# Reading an antibody interface, swap by swap

The target is a carrier domain-containing protein from Rothia, possibly just one domain of it.

Target sequence: MSAFETLRPIMEKYIVEPDSLQIAFDEPTTDLFSLGMDSMGAFALLDDLAAEGAVVEFTELVENPTVEFIASRLG

Starting antibody Fv: VH: QVQLQQSGPELVRPGASVKISCKASGYTFTLYFMNWVKQRPGQGLEWIGWIYPGRGSTKYNEKFKGKATLTVDKSSSTAFMQLSSLTSEDSAVYFCATETEEGFGYWGQGTTVTVSS VL: DIVMTQAAFSNPVTLGTSASISCRSSKSLPEYRGGSILYWYLQRPGQSPQLLIYRTSDRFSGVPDRFSGSGSGTDFALRISRVEAEDVGVYYCGQESGAPYTFGTGTKLELK

Co-folded model of the target and the binder:
């Protein structure tokens, strides 16, 4: 399963607007906070990523709040 | 040591605008969300919104959309909130607060805005 | 919006005894690393709010261990053992599980 395929169901919890979710993957360098993810969503995302085997620090995520970055950590 | 120093009290007329500043020190300003909170006497705390200084992204409480505008100046590590079209309902103390995974851990001293006719 | 409900006053307390402050949310709060995303703040007279407890039961840096938090779902409590004079003020619970972030209306702790 590709990193995008793994990540899409995860991101649905944090970007609830379908159009915004599509932008997040169609343009994977887009700032996720601009698409509706908030700080608590970012914290909960870290736990979801850890469950997939990706250890991401909060500061790393805030500095790179993009699908491109997160997918790179999923391998 | 983390400090948030807010601008001084404001006495303004109805219909005017005011811009409150919150200068941050003791941490990397661009890495942490800055929140704004309103407190009217006897009404507790109301969240206004946040700004992420690293990229300028914002989120507003719907109640404050069109009322509050959040901005930052990264070079001075300063967050700003502009309140527009002031009415007596806007008379309050306004706080800035930094947010980490541990919540709103550090607060400014508050800025009193008084709207008088 | 998630409504956070608190009683306006606790019973006045005697120095050195315990106090308990309740908070109820209108929706179950999500958990993060084993605790609900629920915060406690103290606002002493004339001061800014200060964070005491995050994630339901974790103490913020510098907060004495006589402050403890508990709860899950919709029901939360802050316990203060060995109440001291500097504990007087208004206690707010807060949630950040979704926008808008909301606070309880505050519970005032007074000494006898």
């Amino acid at each position: 399963m590709s990193a995008f395929e793994t990540l899409r169901p995860i991101m649905e919890k944090y970007i609830v607007e379908p159009d915004s979710l599509q932008i997040a993957f169609d343009e994977p360098t887009t700032d996720l906070f601009s698409l509706g993810m908030d700080s608590m969503g970012a914290f909960a995302l870290l736990d979801d990523l850890a469950a997939e085997g990706a250890v991401v620090e909060f500061t790393e995520l805030v500095e790179n709040p993009t699908v491109e970055f997160i997918a790179s950590r999923l391998g | 040591q983390v400090q948030l120093q807010q601008s001084g009290p404001e006495l303004v007329r109805p219909g005017a605008s005011v811009k409150i500043s919150c200068k941050a020190s003791g941490y990397t300003f661009t890495l942490y969300f800055m929140n704004w909170v309103k407190q009217r006497p006897g009404q507790g705390l109301e969240w206004i919104g946040w700004i992420y200084p690293g990229r300028g992204s914002t989120k507003y409480n719907e109640k404050f959309k069109g009322k509050a505008t959040l901005t930052v100046d990264k070079s001075s590590s300063t967050a700003f909130m502009q309140l527009s079209s002031l009415t007596s309902e806007d008379s309050a103390v306004y706080f800035c607060a930094t947010e980490t995974e541990e919540g709103f851990g550090y607060w400014g001293q508050g800025t009193t805005v008084t709207v008088s006719s | 919006d998630i409504v956070m409900t608190q009683a306006a006053f606790s019973n006045p307390v005697t120095l050195g005894t315990s106090a308990s402050i309740s908070c109820r949310s209108s929706k179950s709060l999500p958990e993060y690393r084993g605790g609900s995303i629920l915060y406690w703040y103290l606002q002493r007279p004339g001061q800014s709010p200060q964070l005491l407890i995050y994630r339901t039961s974790d103490r913020f840096s510098g907060v004495p261990d006589r402050f403890s938090g508990s709860g899950s779902g919709t029901d939360f409590a802050l316990r203060i053992s060995r109440v001291e004079a500097e504990d007087v003020g208004v206690y707010y619970c807060g949630q950040e599980s979704g926008a808008p972030y909301t606070f309880g209306t505050g519970t005032k702790l007074e000494l006898k």

The site is mostly helical. It offers nonpolar side chains, including target Phe33, Met40, Phe43 and Val62, among the acidic Asp31, Asp38, Asp47 and Glu63. Initially, the heavy chain covers target Phe33, Ser39 and Val62, while the light chain meets Met40, Ala44 and Asp47.

Residues are numbered sequentially along each chain, not by an antibody convention. Each candidate is built on and compared with the reference, the best design so far. Every structure and every gain, loss or tie described here is computed, not measured.

## 1. Heavy-chain positions 33 and 55

Swapping heavy-chain Phe33 to Trp and Arg55 to Lys is predicted to improve binding. In CDR-H1, the larger ring keeps target Phe33 and Ser39 and also reaches Asp38 and Val62. In CDR-H2, lysine trades a salt bridge with target Asp31 for a hydrogen bond to the Glu63 backbone. Heavy-chain Tyr52 and Ser57 each lose a hydrogen bond. Broader packing may outweigh these losses, though the pair shares the credit. Both swaps enter the reference.

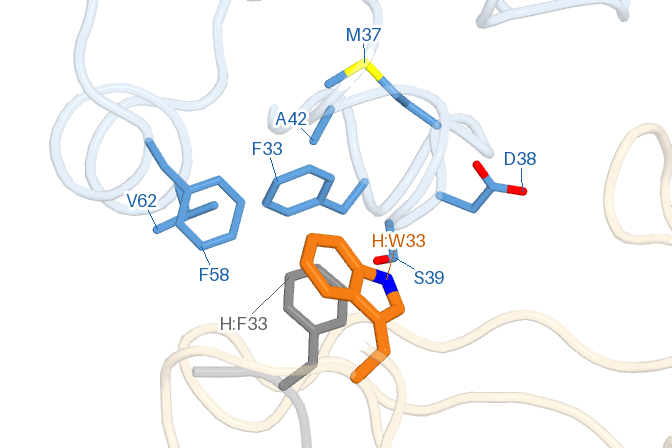
Heavy-chain Phe33 to Trp near target Phe33, Asp38, Ser39 and Val62, with the old side chain gray, the new one orange and target residues blue. These views use one predicted model apiece and draw its polar contacts as dashes; the text goes by what most predictions agree on, which may be fewer bonds.

## 2. Light-chain position 96

With light-chain Glu96 to Ala, the candidate underperforms badly in silico. This CDR-L3 glutamate only grazes target Asp38, and alanine only grazes Met40. Elsewhere, heavy-chain Lys55 loses touch with target Pro65, while light-chain Arg33 gains packing against Asp47. These small changes do not explain so large a drop. The reference stands.

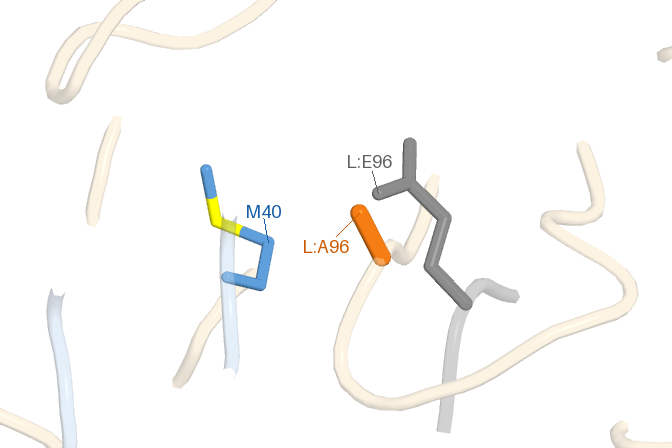
Light-chain Glu96 to Ala beside target Met40.

## 3. Heavy-chain position 31 and light-chain position 101

Heavy-chain Leu31 to Met, together with light-chain Tyr101 to His, is expected to give a much weaker binder. Methionine rests against target Thr59 just as leucine does. In CDR-L3, however, tyrosine packs against and hydrogen-bonds to target Asp38, whereas the shorter histidine makes no lasting contact. That loss is the likelier cause, although neither swap is tested alone. Neither is kept.

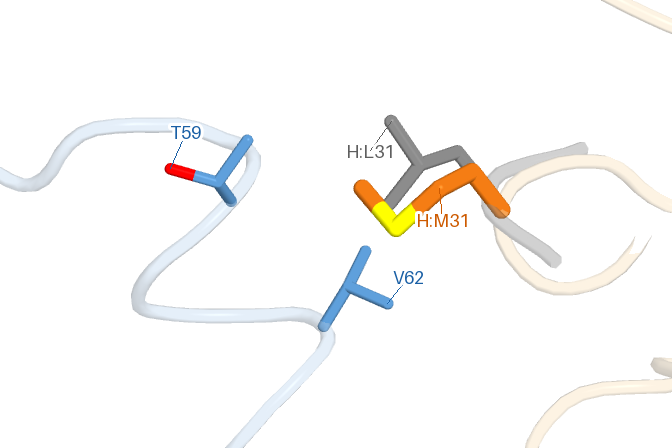
Heavy-chain Leu31 to Met near target Thr59 and Val62.

## 4. Heavy-chain position 50 and light-chain position 33

The candidate carrying heavy-chain Trp50 to Ile and light-chain Arg33 to Val is predicted to bind far more weakly. In the reference, the CDR-H2 tryptophan lies against target Phe33 and Asp38, and the CDR-L1 arginine forms a salt bridge with Asp47. Removing a broad ring and a complementary charge leaves no reliable modelled pose. Either loss could be responsible, and both swaps are dropped.

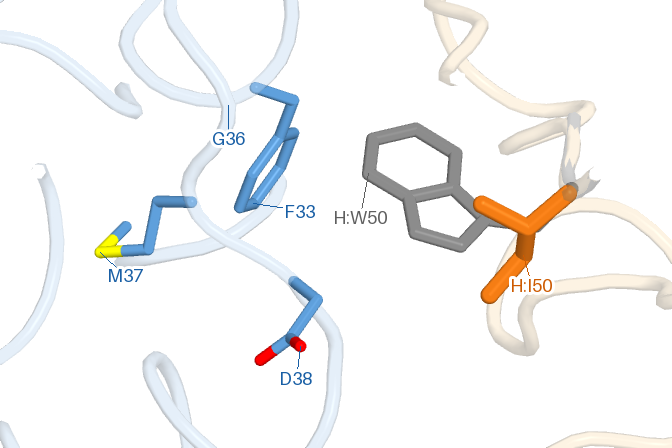
Heavy-chain Trp50 to Ile, overlaid on the reference pose near target Phe33, Met37 and Asp38.

## 5. Heavy-chain position 52

Heavy-chain Tyr52 to Phe outperforms the reference in silico. Both CDR-H2 rings pack against target Phe33 and Val62, so the contacts alone show no reason for the gain. The tyrosine hydroxyl makes no hydrogen bond to the target in this reference, and removing it may avoid the cost of stripping water from a polar group. Heavy-chain Phe52 is carried forward.

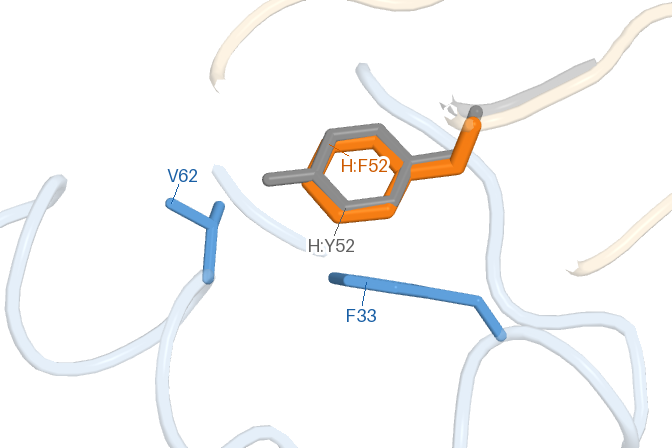
Heavy-chain Tyr52 to Phe against target Phe33 and Val62.

## 6. Light-chain positions 30 and 96

Combining light-chain Pro30 to Lys with Glu96 to Ala yields what is expected to be a stronger binder. The CDR-L1 proline has no stable target contact, but the long lysine donates a hydrogen bond to the backbone of target Lys13. Light-chain Ala96 merely brushes target Asp38. Since alanine alone fared poorly in candidate 2, lysine plausibly drives the gain, although the reference has changed since then. Both swaps are adopted.

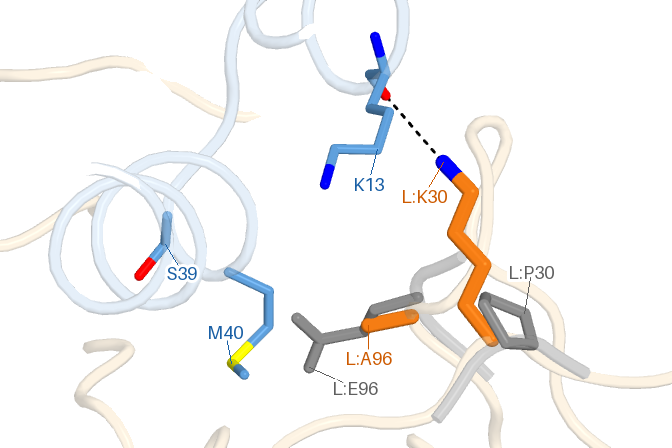
Light-chain Pro30 to Lys and Glu96 to Ala, with target Lys13, Ser39 and Met40.

## 7. Heavy-chain positions 33 and 52

Changing heavy-chain Trp33 to Phe and Phe52 to Asn is predicted to impair binding severely. The smaller ring at heavy-chain position 33 loses target Asp38, while asparagine loses target Phe33 and hardly reaches Val62. The pose shifts, creating some contacts and breaking others. Shrinking both rings probably leaves this nonpolar patch poorly covered, and the reference is unchanged.

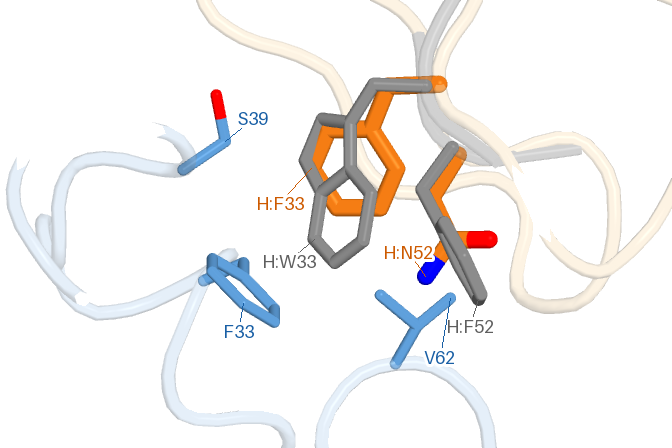
Heavy-chain Trp33 to Phe and Phe52 to Asn near target Phe33, Ser39 and Val62, with the old binder overlaid on the new pose.

## 8. Heavy-chain position 99 and light-chain position 30

Heavy-chain Glu99 to Tyr plus light-chain Lys30 to Pro underperforms by a wide margin in silico. No dependable pose emerges. The CDR-H3 glutamate sits against target Ser39 in the reference, where a bulky ring might not fit. Proline also cannot make lysine's bond to target Lys13, and it recreates the light-chain Pro30 and Ala96 pairing of candidate 2. The effects cannot be separated, and both swaps are discarded.

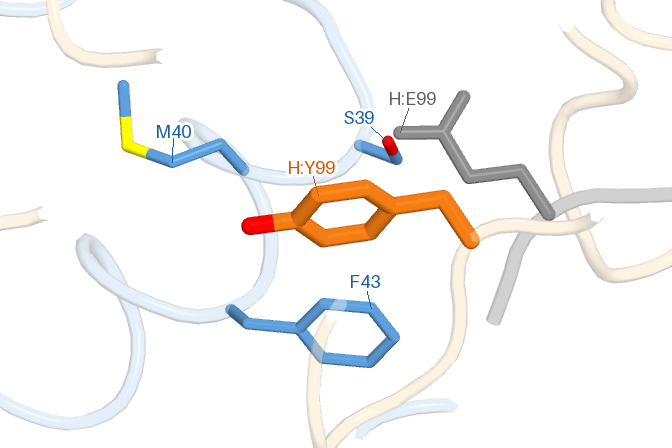
Heavy-chain Glu99 to Tyr near target Ser39, Met40 and Phe43.

## 9. Light-chain position 32

Light-chain Tyr32 to Val is predicted to bind much more weakly. The CDR-L1 tyrosine spans target Met40, Phe43 and Ala44, but valine reaches only Ala44. A hydrogen bond gained between heavy-chain Glu99 and target Ser39 does not make up the difference. This helical surface appears to need a side chain with breadth as well as nonpolar character, so tyrosine stays.

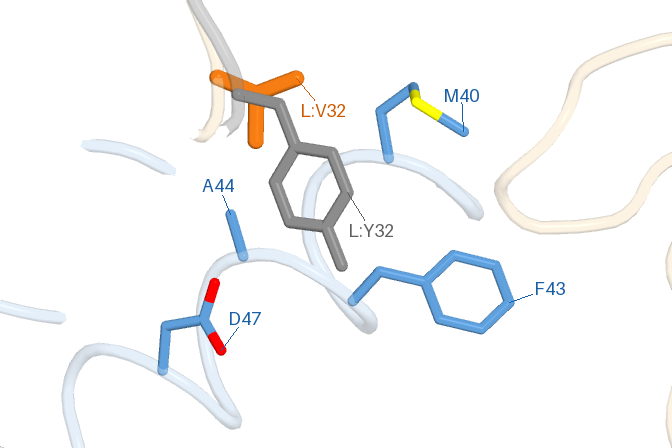
Light-chain Tyr32 to Val beside target Met40, Phe43, Ala44 and Asp47.

## 10. Heavy-chain position 50

Swapping heavy-chain Trp50 to Arg is expected to make a far weaker binder. Tryptophan's packing against target Phe33 and Asp38 gives way to a complex that cannot be placed with confidence. Arginine might seem a good partner for the aspartate, but this result and candidate 4 suggest that the broad ring matters more. Tryptophan is retained.

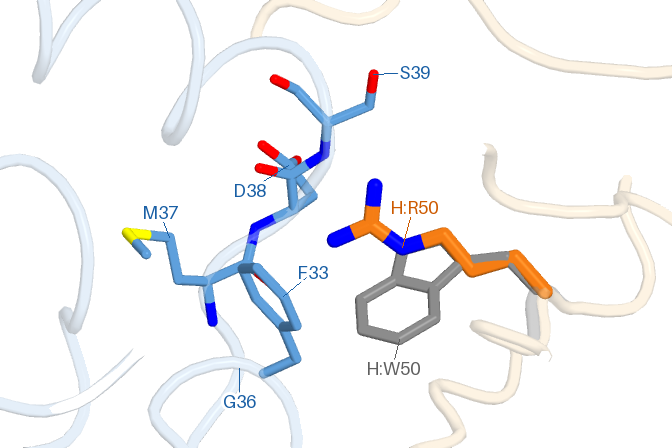
Heavy-chain Trp50 to Arg, overlaid on the reference pose near target Phe33, Asp38 and Ser39.

## 11. Heavy-chain position 31

Heavy-chain Leu31 to Gly is predicted to impair binding sharply. Leucine leans on target Thr59, while glycine, with no side chain, only skims Phe58. The losses spread to CDR-H2, where heavy-chain Trp50 parts from target Phe33 and both Lys55 and Ser57 let go of target Asp31. Leucine may help seat the neighbouring loops, and it remains in the reference.

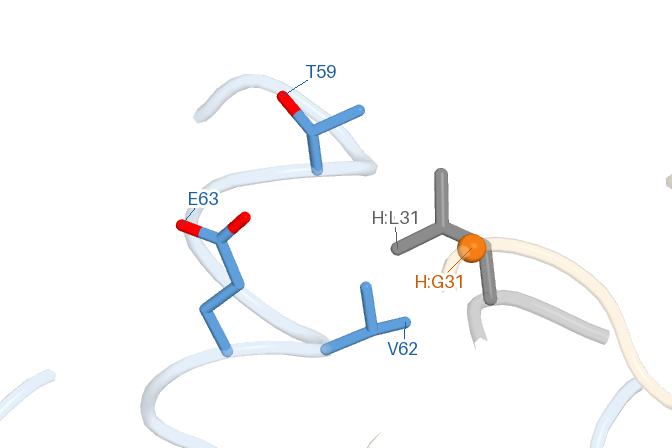
Heavy-chain Leu31 to Gly near target Thr59, Val62 and Glu63.

## 12. Heavy-chain position 52

Returning heavy-chain Phe52 to Tyr underperforms in silico. The ring still meets target Phe33 and Val62, and this time its hydroxyl bonds to the Val62 backbone. However, heavy-chain Lys55 loses contact with target Asp31, and heavy-chain Ser57 with Ser34. In agreement with candidate 5, the hydroxyl seems to cost more than it returns, even when it finds a partner. Phenylalanine stays.

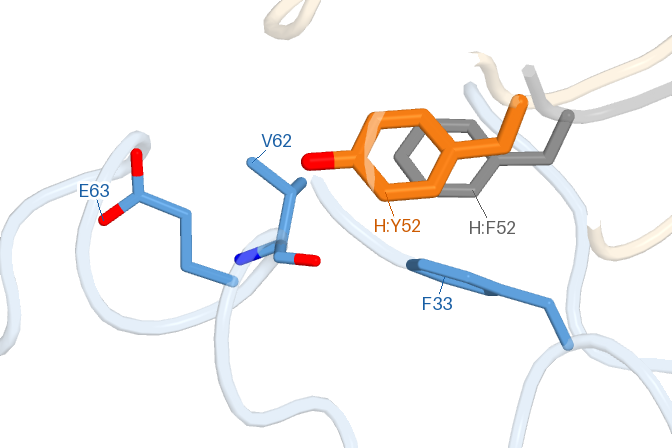
Heavy-chain Phe52 to Tyr beside target Phe33, Val62 and Glu63.

## 13. Heavy-chain position 33

With heavy-chain Trp33 to Arg, the candidate is predicted to bind far more weakly. Tryptophan touches target Phe33, Asp38, Ser39 and Val62, whereas the arginine variant has no trustworthy pose. A flexible, charged side chain is probably a poor substitute for a rigid ring on this partly nonpolar surface. The swap is set aside.

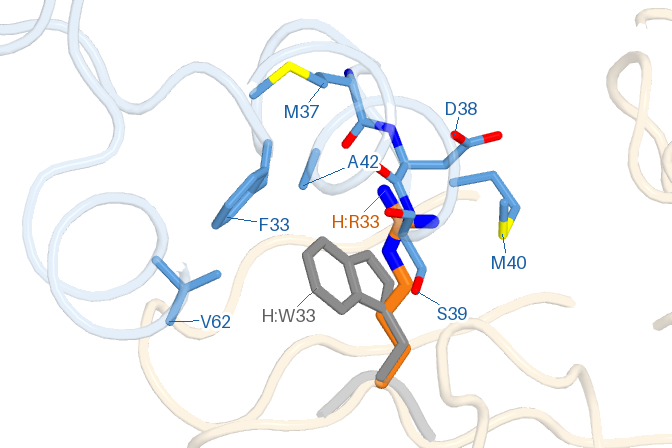
Heavy-chain Trp33 to Arg, overlaid on the reference pose near target Phe33, Asp38, Ser39 and Val62.

## 14. Heavy-chain position 33

Heavy-chain Trp33 to Phe, on its own, is expected to give a much weaker binder. Phenylalanine keeps target Phe33, Asp38 and Ser39 but loses Val62, and heavy-chain Ser57 slips away from target Ser34. This isolates the value of tryptophan in the current reference and suggests that it contributed in candidate 1. Ring size appears to matter as well as aromatic character, and tryptophan is kept.

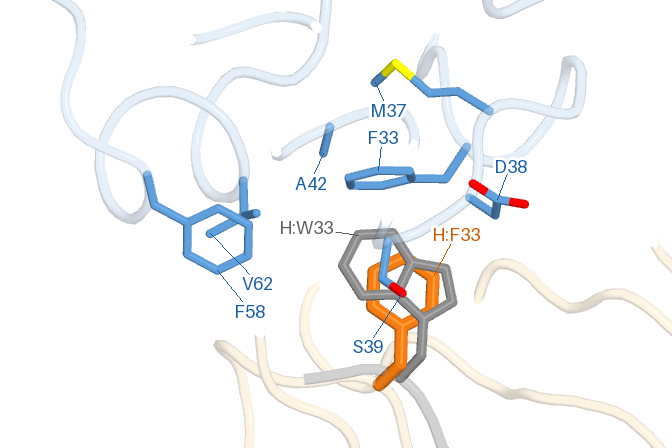
Heavy-chain Trp33 to Phe near target Phe33, Asp38, Ser39 and Val62.

## 15. Heavy-chain position 55 and light-chain position 33

The pairing of heavy-chain Lys55 to Asn with light-chain Arg33 to Lys underperforms heavily in silico. Asparagine hydrogen-bonds to target Asp31 but gives up Pro65 and the Glu63 backbone. The light-chain lysine preserves arginine's charge, yet loses the salt bridge and scarcely meets target Asp47. Reach and geometry may matter at both positions, though their shares are unknown. Neither swap is adopted.

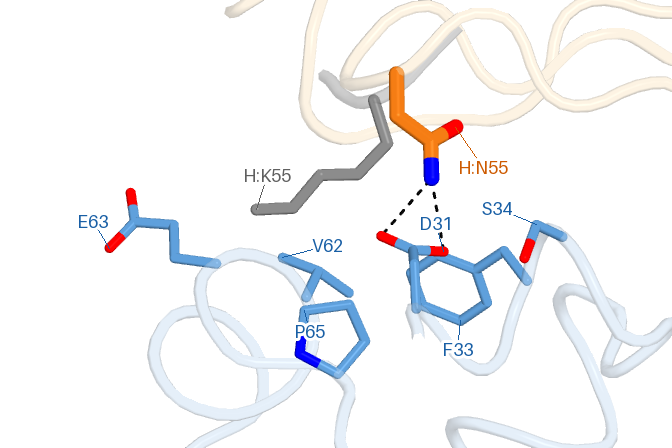
Heavy-chain Lys55 to Asn near target Asp31, Glu63 and Pro65.

## 16. Heavy-chain positions 32 and 99

Heavy-chain Tyr32 to Ser alongside Glu99 to Arg is predicted to impair binding. The small CDR-H1 serine loses tyrosine's contact with target Phe58, while arginine hydrogen-bonds to Ser39, which glutamate packs against. Heavy-chain Trp33 also exchanges target Val62 for Ala42. Lost aromatic packing may outweigh the new bond, but neither swap is isolated. The reference holds.

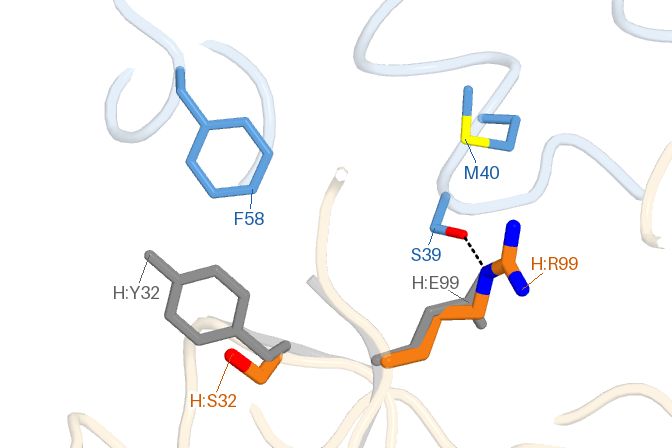
Heavy-chain Tyr32 to Ser and Glu99 to Arg, with target Ser39, Met40 and Phe58.

## The resulting design

Candidate 6 is the best overall and is predicted to bind far more tightly than the start, with a confidently modelled interface. It carries heavy-chain Phe33 to Trp, Tyr52 to Phe and Arg55 to Lys, plus light-chain Pro30 to Lys and Glu96 to Ala.

Final sequence: VH: QVQLQQSGPELVRPGASVKISCKASGYTFTLYWMNWVKQRPGQGLEWIGWIFPGKGSTKYNEKFKGKATLTVDKSSSTAFMQLSSLTSEDSAVYFCATETEEGFGYWGQGTTVTVSS VL: DIVMTQAAFSNPVTLGTSASISCRSSKSLKEYRGGSILYWYLQRPGQSPQLLIYRTSDRFSGVPDRFSGSGSGTDFALRISRVEAEDVGVYYCGQASGAPYTFGTGTKLELK

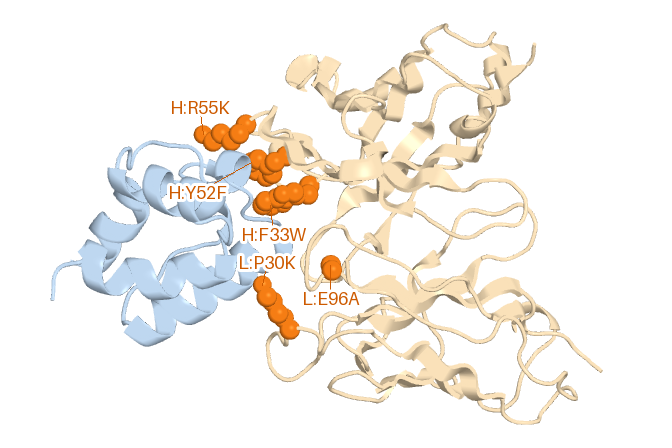
The whole final complex, with the target pale blue, the binder pale orange and side chains that differ from the start as orange spheres.

## What this target wants

The predictions favor an aromatic core around target Phe33, Asp38 and Val62, with tryptophan at heavy-chain positions 33 and 50 and phenylalanine at 52. They also favor light-chain Tyr32 across target Met40, Phe43 and Ala44, and heavy-chain Leu31 against Thr59.

Around that core, they favor long hydrogen-bond donors: heavy-chain Lys55 at the target Glu63 backbone, and light-chain Lys30 at the Lys13 backbone, Arg33 at Asp47 and Tyr101 at Asp38. The evidence for these is less direct, because each is changed only in a pair.

The modelled results argue against shrinking the core rings, replacing either tryptophan with arginine, putting glycine at heavy-chain position 31, or using light-chain Ala96 without Lys30. At this site, an added hydrogen bond is not expected to pay if it comes at the cost of packing.